# Side-chain changes in a nanobody against an Acinetobacter head decoration protein

A lone arginine, set in a largely hydrophobic stretch near the C-terminus, was the most distinctive residue of the site on this Acinetobacter head decoration protein. Structures and outcomes were all computed, and no shift in binding was checked by experiment.

Target sequence: MVKSYVKKQVTSDWLAEELDGNHRPSRENVIIAVDQSLVDGQVVSYNSNKEIQAYSGAVSEVAAGIYTGKSVTTDSSNTANGVIVARIAKVVAENLVFKDGLTAGQEAAALDDLAKINITLVRLAYLA

Starting nanobody (VHH): QVQLQESGGGLVQPGGSLRLSCAASGRTDGIRYGSWFRQAPGKEREFVATASWRLGYTFYADSVQGRFTVSRDNAKNTVYLQMNSLKPEDTAVYYCAILERISRSYLVYYWGQGTQVTVSS

This is the structural model for those sequences.
């Protein structure tokens, strides 16, 4: 007999550890680019304007962090303010969100980029 | 909906080996990883090992590192736990746990029924 539990993802489902401190040193305030739809745990990159976009896996694209917070959608005219985890954290890789259609290789490349900024992987230690 | 079938438990002498299997069937395209947990009598359930479905990352509890190997067969949608150099403290019910992402915002966690592993002389 299989038992199952459905859960809406929140930041604590993917963010296992971050630097301690009142100012949340692992996090960065960012501007979210136009035409974005981001959810909690989404892997992101900076565009050429230094604004946050969903990581798309393009050649030379570097994953810059992971979006934290409520789902956000920007239209074609307006940016939004947001927060990402941008450094020195431990995350549950299985709970990160990627843009639809990425290959396993593109996802792995993003995780390698995150490791270079000391965002490293931990296993799922807790099941609801 | 995912269905789980665990197998491979049993009685073994210290130093012996067993291989556990957890076969996933039904809707399997959203599965992100397979994990093994165990629970000894009178103790809390503890993490043993995990294998990522797409990326192949593996993680192990310190108590089993070097002795246990988690692996996956994509063609059979099956996760395995190869347990070598078994010790009496490995005696427990071993549970397969599966994580499925069903949307960008929703996860489903599945638990198997468990299989008994007993290590004794």
């Amino acid at each position: 007999m299989v038992k199952s539990y459905v859960k809406k993802q929140v930041t604590s489902d993917w963010l296992a550890e971050e630097l301690d401190g009142n100012h949340r040193p692992s996090r960065e305030n960012v501007i979210i680019a136009v035409d974005q739809s981001l959810v909690d745990g989404q892997v992101v990159s900076y565009n050429s304007n230094k604004e946050i976009q969903a990581y798309s896996g393009a050649v030379s694209e570097v994953a810059a962090g992971i979006y934290t917070g409520k789902s956000v959608t920007t239209d074609s005219s307006n940016t939004a303010n947001g927060v990402i985890v941008a450094r020195i954290a431990k995350v549950v890789a299985e709970n990160l969100v990627f843009k639809d259609g990425l290959t396993a290789g593109q996802e792995a490349a993003a995780l390698d980029d995150l490791a270079k900024i000391n965002i490293t992987l931990v296993r799922l230690a807790y099941l609801a | 909906q995912v269905q789980l079938q665990e197998s491979g438990g049993g009685l073994v002498q210290p130093g012996g080996s067993l291989r556990l299997s957890c076969a996933a069937s039904g809707r399997t395209d959203g599965i992100r990883y397979g994990s093994w947990f165990r629970q000894a009598p009178g103790k809390e359930r503890e993490f043993v090992a995990t294998a990522s479905w797409r990326l192949g990352y593996t993680f192990y509890a310190d108590s089993v590192q070097g002795r246990f190997t988690v692996s996956r067969d994509n063609a059979k949608n099956t996760v395995y736990l190869q347990m070598n150099s078994l010790k009496p403290e490995d005696t427990a019910v071993y549970y397969c746990a599966i994580l499925e992402r069903i949307s960008r915002s929703y996860l489903v966690y599945y638990w198997g029924q468990g299989t008994q592993v007993t290590v004794s002389s």

Residues were numbered sequentially along each chain, not by an antibody scheme. The binder's CDR3 paired with the target's N-terminal strand, while CDR2 lay across the target's Ala104–Leu111 region and the stretch around that arginine, Arg123. Each design changed the binder and was compared with the parent sequence, the best up to that point.

## 1. Tyr57Ala, Phe59Trp and Tyr109Trp

With Tyr57Ala and Phe59Trp in CDR2 and Tyr109Trp in CDR3, the modelled interface deteriorated. Ala57 gave up the tyrosine's packing against target Leu111 and Leu121, and Trp59 kept Arg123 but lost Leu121 and Val122. Trp109 preserved the backbone bond to target Tyr5 and exchanged Lys7 for Ala128. Reduced hydrophobic coverage was a plausible cause.

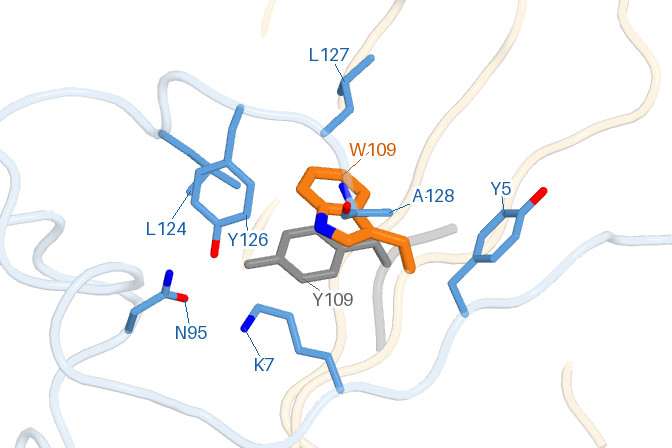
Tyr109Trp near target Tyr5, Lys7 and Leu127, with the old side chain gray, the new one orange and target residues blue. Here and below, any dashes link polar atoms that lie close in one sampled model; the discussion ignores those that don't recur across predictions.

## 2. Leu99Phe and Arg101Lys

The CDR3 changes Leu99Phe and Arg101Lys made the modelled interface deteriorate sharply. Leu99 had only grazed target Asn95, whereas Arg101 had hydrogen-bonded to Gln9 and the Asn95 backbone. The variant could not be placed reliably. Lysine may have been unable to bridge both partners, or phenylalanine may have crowded the loop.

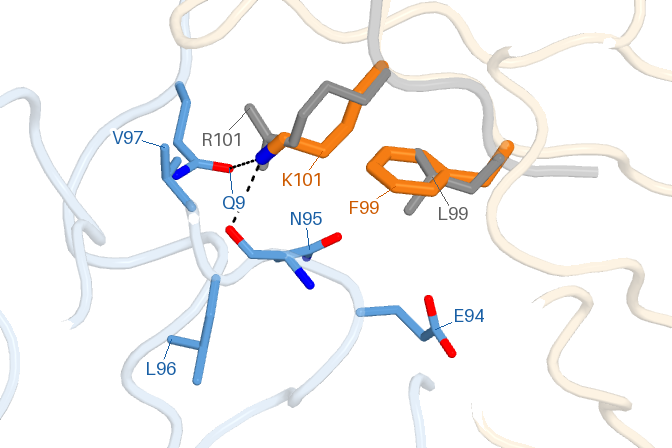
Arg101Lys and Leu99Phe with target Gln9, Glu94 and Asn95.

## 3. Arg32Tyr, Arg54Ala and Leu55Asp

Combining Arg32Tyr in CDR1 with Arg54Ala and Leu55Asp in CDR2 caused a large deterioration, leaving no dependable binding model. Arg32 had brushed target Glu94. Arg54 had formed a salt bridge with Glu107 and a hydrogen bond to the Leu102 backbone, both impossible for an alanine side chain. Aspartate probably also suited poorly a spot near Glu107 where Leu55 had covered target Ala104 and Ala108.

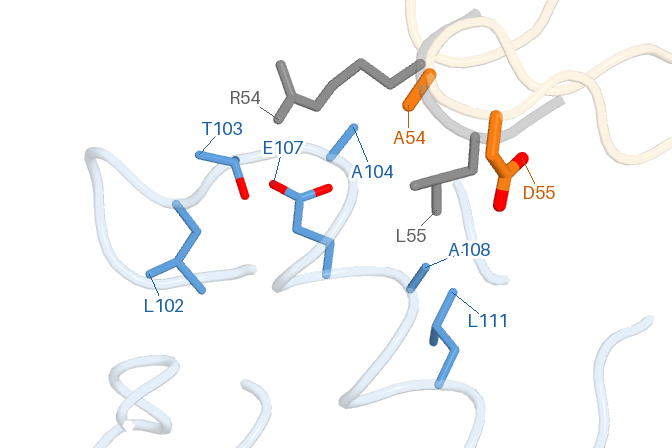
Arg54Ala and Leu55Asp, laid onto the parent's pose, near target Leu102, Ala104, Glu107 and Ala108.

## 4. Arg32Tyr, Leu55Phe and Tyr106Asn

After Arg32Tyr, Leu55Phe and the CDR3 change Tyr106Asn, the modelled interface deteriorated. Tyr32 made no lasting contact, and Asn106 only skimmed target Lys7 and Lys8, against which the tyrosine had rested. Phe55 shifted from the two alanines to target Ala93, Glu94, Phe98 and Leu111, while binder Arg54 lost its bond to Leu102. These losses may have outweighed the new packing.

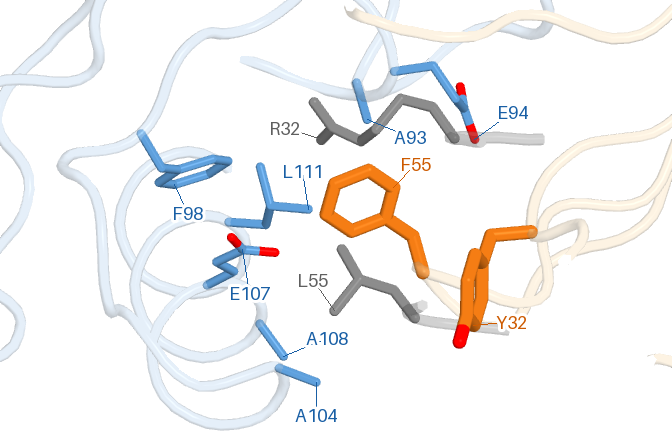
Leu55Phe and Arg32Tyr near target Ala93, Glu94, Phe98 and Leu111.

## 5. Arg32Val, Tyr33Val and Arg101Tyr

Arg32Val and Tyr33Val in CDR1, together with Arg101Tyr, produced a severe deterioration, and no trustworthy pose emerged. The changes removed Arg32 from beside target Glu94, the Tyr33 ring from Glu94 and Leu124, and the guanidinium linking Gln9 to Asn95. As in design 2, losing Arg101 was a possible but unisolated cause.

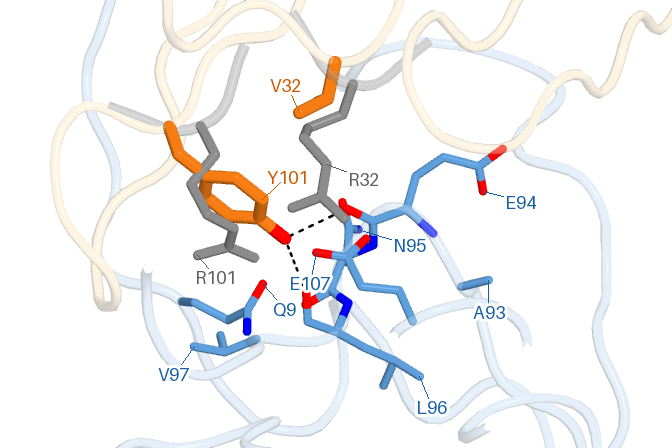
Arg101Tyr and Arg32Val near target Gln9, Glu94 and Asn95.

## 6. Leu55Tyr and Tyr57Arg

Leu55Tyr and Tyr57Arg in CDR2 improved the modelled interface. Tyr55 left the two alanines for target Ala93, Glu94 and Leu111, much as Phe55 had, but also hydrogen-bonded to Glu107. Arg57 lost Leu111, stayed against Leu121, and added a salt bridge to Glu94 and a hydrogen bond to the Val122 backbone. Both appeared to suit a surface mixing acidic and nonpolar groups, and the pair entered the parent sequence.

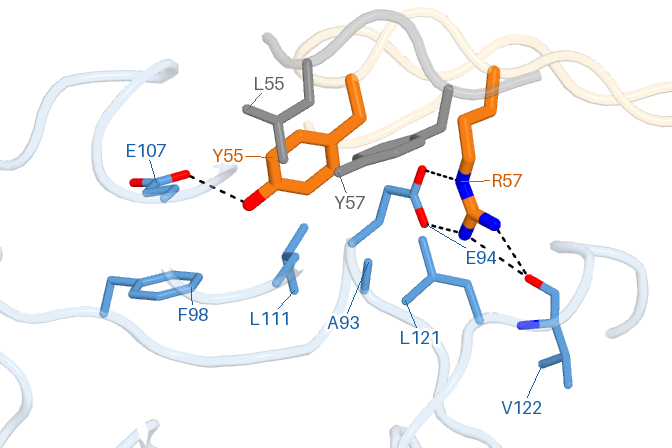
Leu55Tyr and Tyr57Arg with target Glu94, Glu107, Leu111 and Val122.

## 7. Tyr110Thr

Tyr110Thr in CDR3 left the modelled interface essentially unchanged. Packing against target Val2 and Ser4 gave way to a hydrogen bond with Ser4, apparently an even trade. The parent sequence was retained.

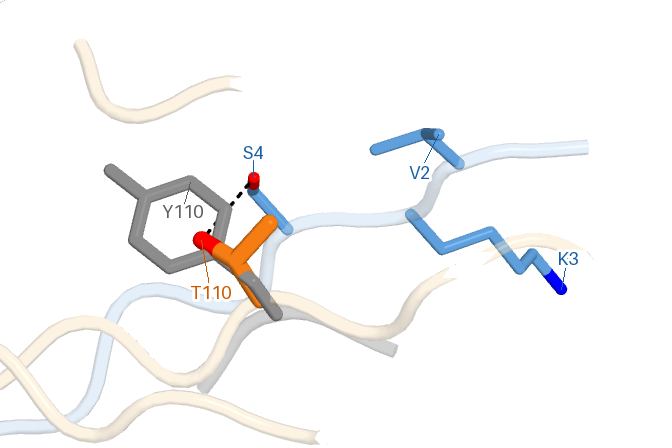
Tyr110Thr beside target Val2, Lys3 and Ser4.

## 8. Tyr33Lys, Phe59Asp and Tyr110Thr

When Tyr33Lys, Phe59Asp and Tyr110Thr were made together, the modelled interface improved greatly. Lys33 replaced ring contacts to target Glu94, Leu124 and Leu127 with a hydrogen bond to the Leu124 backbone. Where Phe59 had simply lain against Arg123 and Leu124, Asp59 formed a salt bridge with Arg123 and hydrogen bonds to the backbone of Leu124 and Ala125. Thr110 again bonded to Ser4.

Since Tyr110Thr alone had been neutral, the gain probably came from one or both charged residues satisfying exposed polar groups in this loop. All three changes were carried forward.

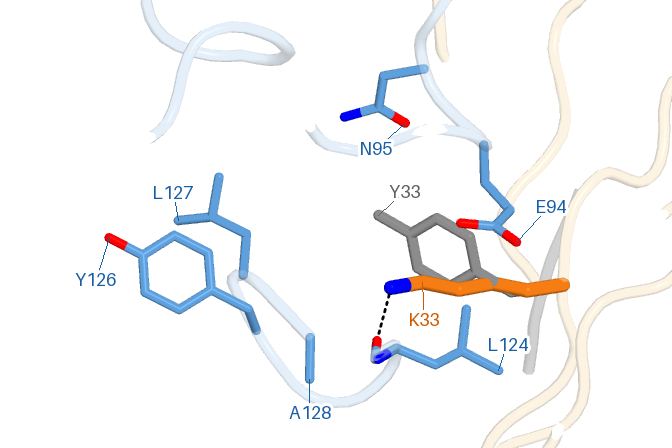
Tyr33Lys near target Glu94, Leu124 and Leu127.

## 9. Val108Leu

The CDR3 change Val108Leu made no appreciable difference to the modelled interface. Leucine kept the contact with target Val6 and reached Ser4, but the extra reach brought no evident benefit, and the parent sequence kept valine.

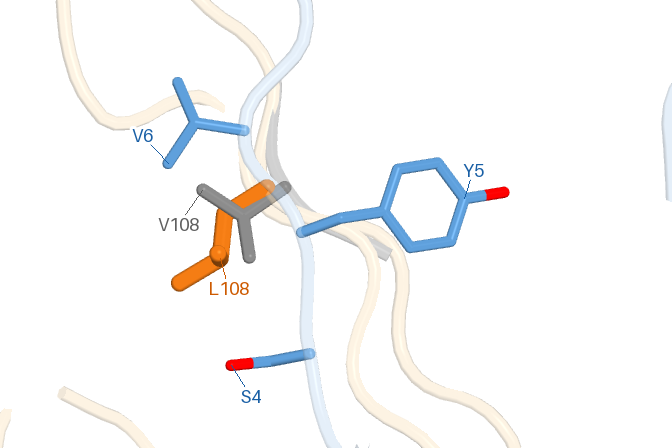
Val108Leu against target Ser4, Tyr5 and Val6.

## 10. Thr50Leu, Asp59Trp and Tyr106Lys

A steep deterioration followed Thr50Leu and Asp59Trp in CDR2 with Tyr106Lys. Leu50 lost the threonine's contact with target Leu124. Trp59 lay along target Leu121, Val122 and Arg123 without the aspartate's salt bridge or hydrogen bonds, and binder Lys33 lost its backbone partner too. Lys106 scarcely met the strand that Tyr106 had covered, perhaps repelled by target Lys7 and Lys8.

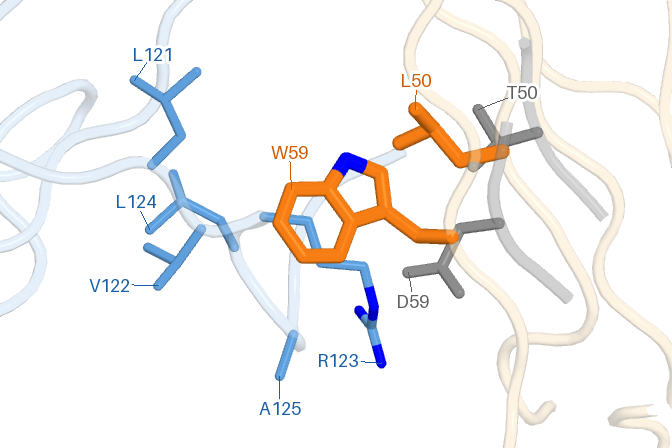
Asp59Trp and Thr50Leu along target Leu121 to Ala125.

## 11. Tyr55Ala, Arg101Asn and Thr110Asn

With Tyr55Ala, Arg101Asn and Thr110Asn, the modelled interface deteriorated markedly. Ala55 lost the ring's packing and its bond to target Glu107, and Asn101 reached neither Gln9 nor Asn95. Asn110 kept the hydrogen bond to Ser4, so the two shortened side chains were the likelier causes.

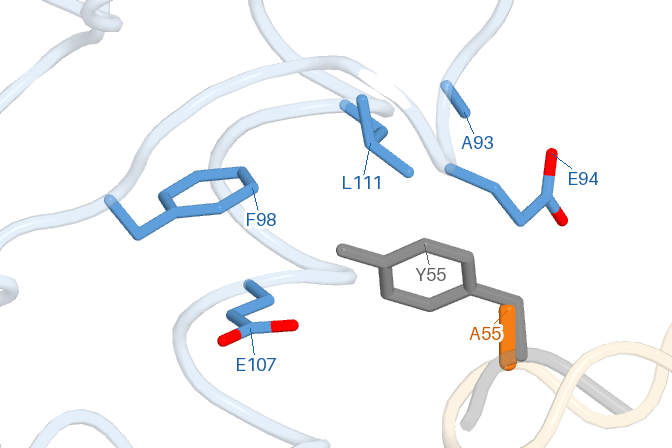
Tyr55Ala near target Ala93, Glu94, Glu107 and Leu111.

## 12. Thr50Ser

Thr50Ser alone improved the modelled interface and joined the parent sequence. Serine touched target Leu124 just as threonine had, and small contact gains and losses elsewhere did not clearly explain the result. Removing a methyl group may have eased the fit.

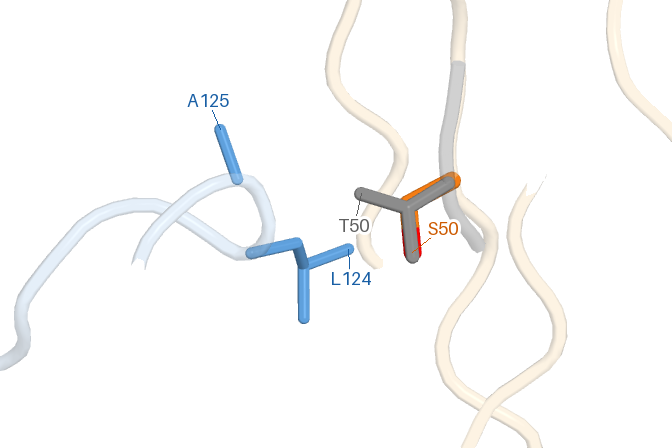
Thr50Ser beside target Leu124 and Ala125.

## 13. Arg57Asn, Arg104Gly and Thr110Ser

Arg57Asn, with Arg104Gly and Thr110Ser in CDR3, brought a large deterioration. Asn57 lost the links to target Glu94 and Val122. Gly104 forfeited the arginine's hydrogen bonds to target Ser37 and Gln42 and most of its contact with Val39 and Val97. Ser110 still bonded to Ser4, which pointed to one or both missing arginines.

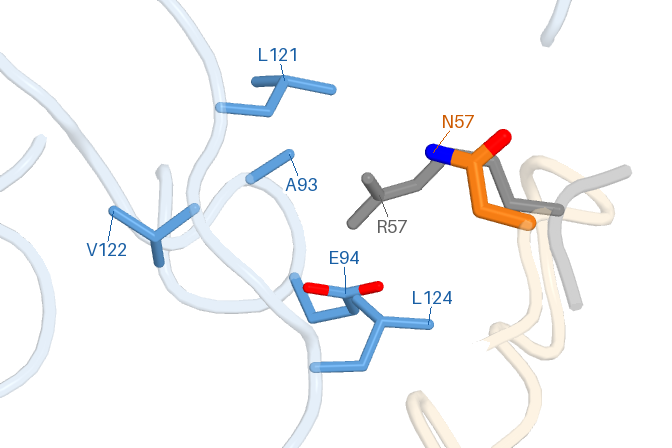
Arg57Asn near target Glu94, Leu121, Val122 and Leu124.

## 14. Asp59Glu

The single change Asp59Glu made the modelled interface deteriorate substantially. Glutamate retained the salt bridge to target Arg123 and the bond to the Leu124 backbone but lost the one to Ala125. Charge alone therefore seemed insufficient, with the extra methylene probably misplacing the carboxylate.

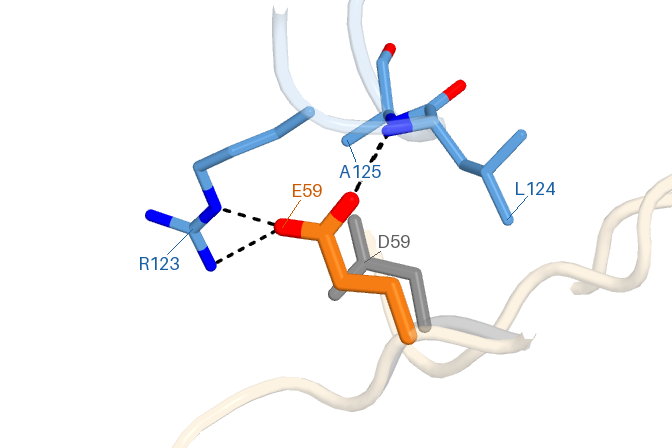
Asp59Glu with target Arg123, Leu124 and Ala125.

## 15. Ala51Pro and Val108Ile

Under Ala51Pro in CDR2 and Val108Ile, the modelled interface deteriorated heavily. Ile108 met target Val6 as valine had, while Pro51 lost a faint contact with Leu124. Binder Arg32 and Lys33 lost their bonds to the target backbone, although Lys33 gained a salt bridge to Glu94. Proline may have distorted the base of CDR2, but it was not tested alone.

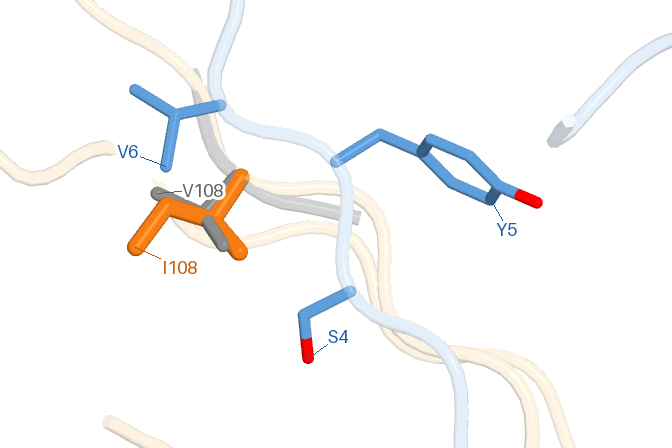
Val108Ile against target Ser4, Tyr5 and Val6.

## The resulting nanobody

Design 12 was the best overall, carrying Tyr33Lys, Thr50Ser, Leu55Tyr, Tyr57Arg, Phe59Asp and Tyr110Thr. Its interface was modelled with confidence and was greatly improved over the starting one.

Final sequence: QVQLQESGGGLVQPGGSLRLSCAASGRTDGIRKGSWFRQAPGKEREFVASASWRYGRTDYADSVQGRFTVSRDNAKNTVYLQMNSLKPEDTAVYYCAILERISRSYLVYTWGQGTQVTVSS

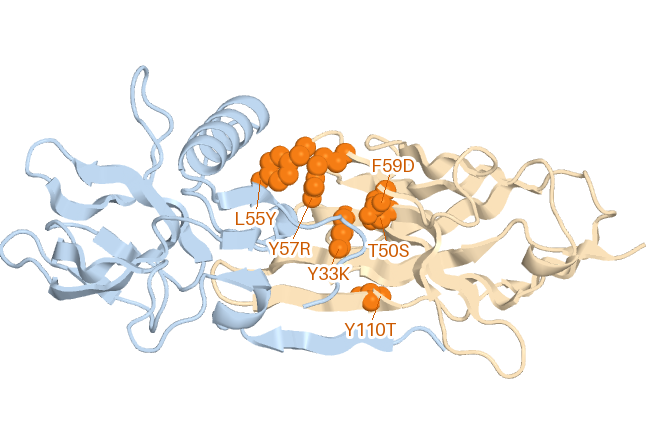
The final complex, with the target pale blue, the binder pale orange and side chains that differ from the start as orange spheres.

## What the predictions favored

At the target's C-terminal loop, the predictions favored precisely placed polar groups: binder Asp59 against Arg123 and the adjoining backbone, accompanied by Lys33 and a small serine at position 50. Around target Glu94 and Glu107, they favored binder Arg54, Tyr55 and Arg57, which combined packing with salt bridges or hydrogen bonds.

In CDR3, the favored designs kept backbone pairing with the target's N-terminal strand, Tyr106 over it, and the long arginines at 101 and 104. Binder position 108 accepted valine or leucine, and position 110 tyrosine or threonine.

The clearest change to avoid was glutamate at binder position 59. Tryptophan there, proline at 51, shortened side chains at 54, 55, 57 or 104, and replacements of Arg101 or Tyr106 were also disfavored, though only in combination with other changes.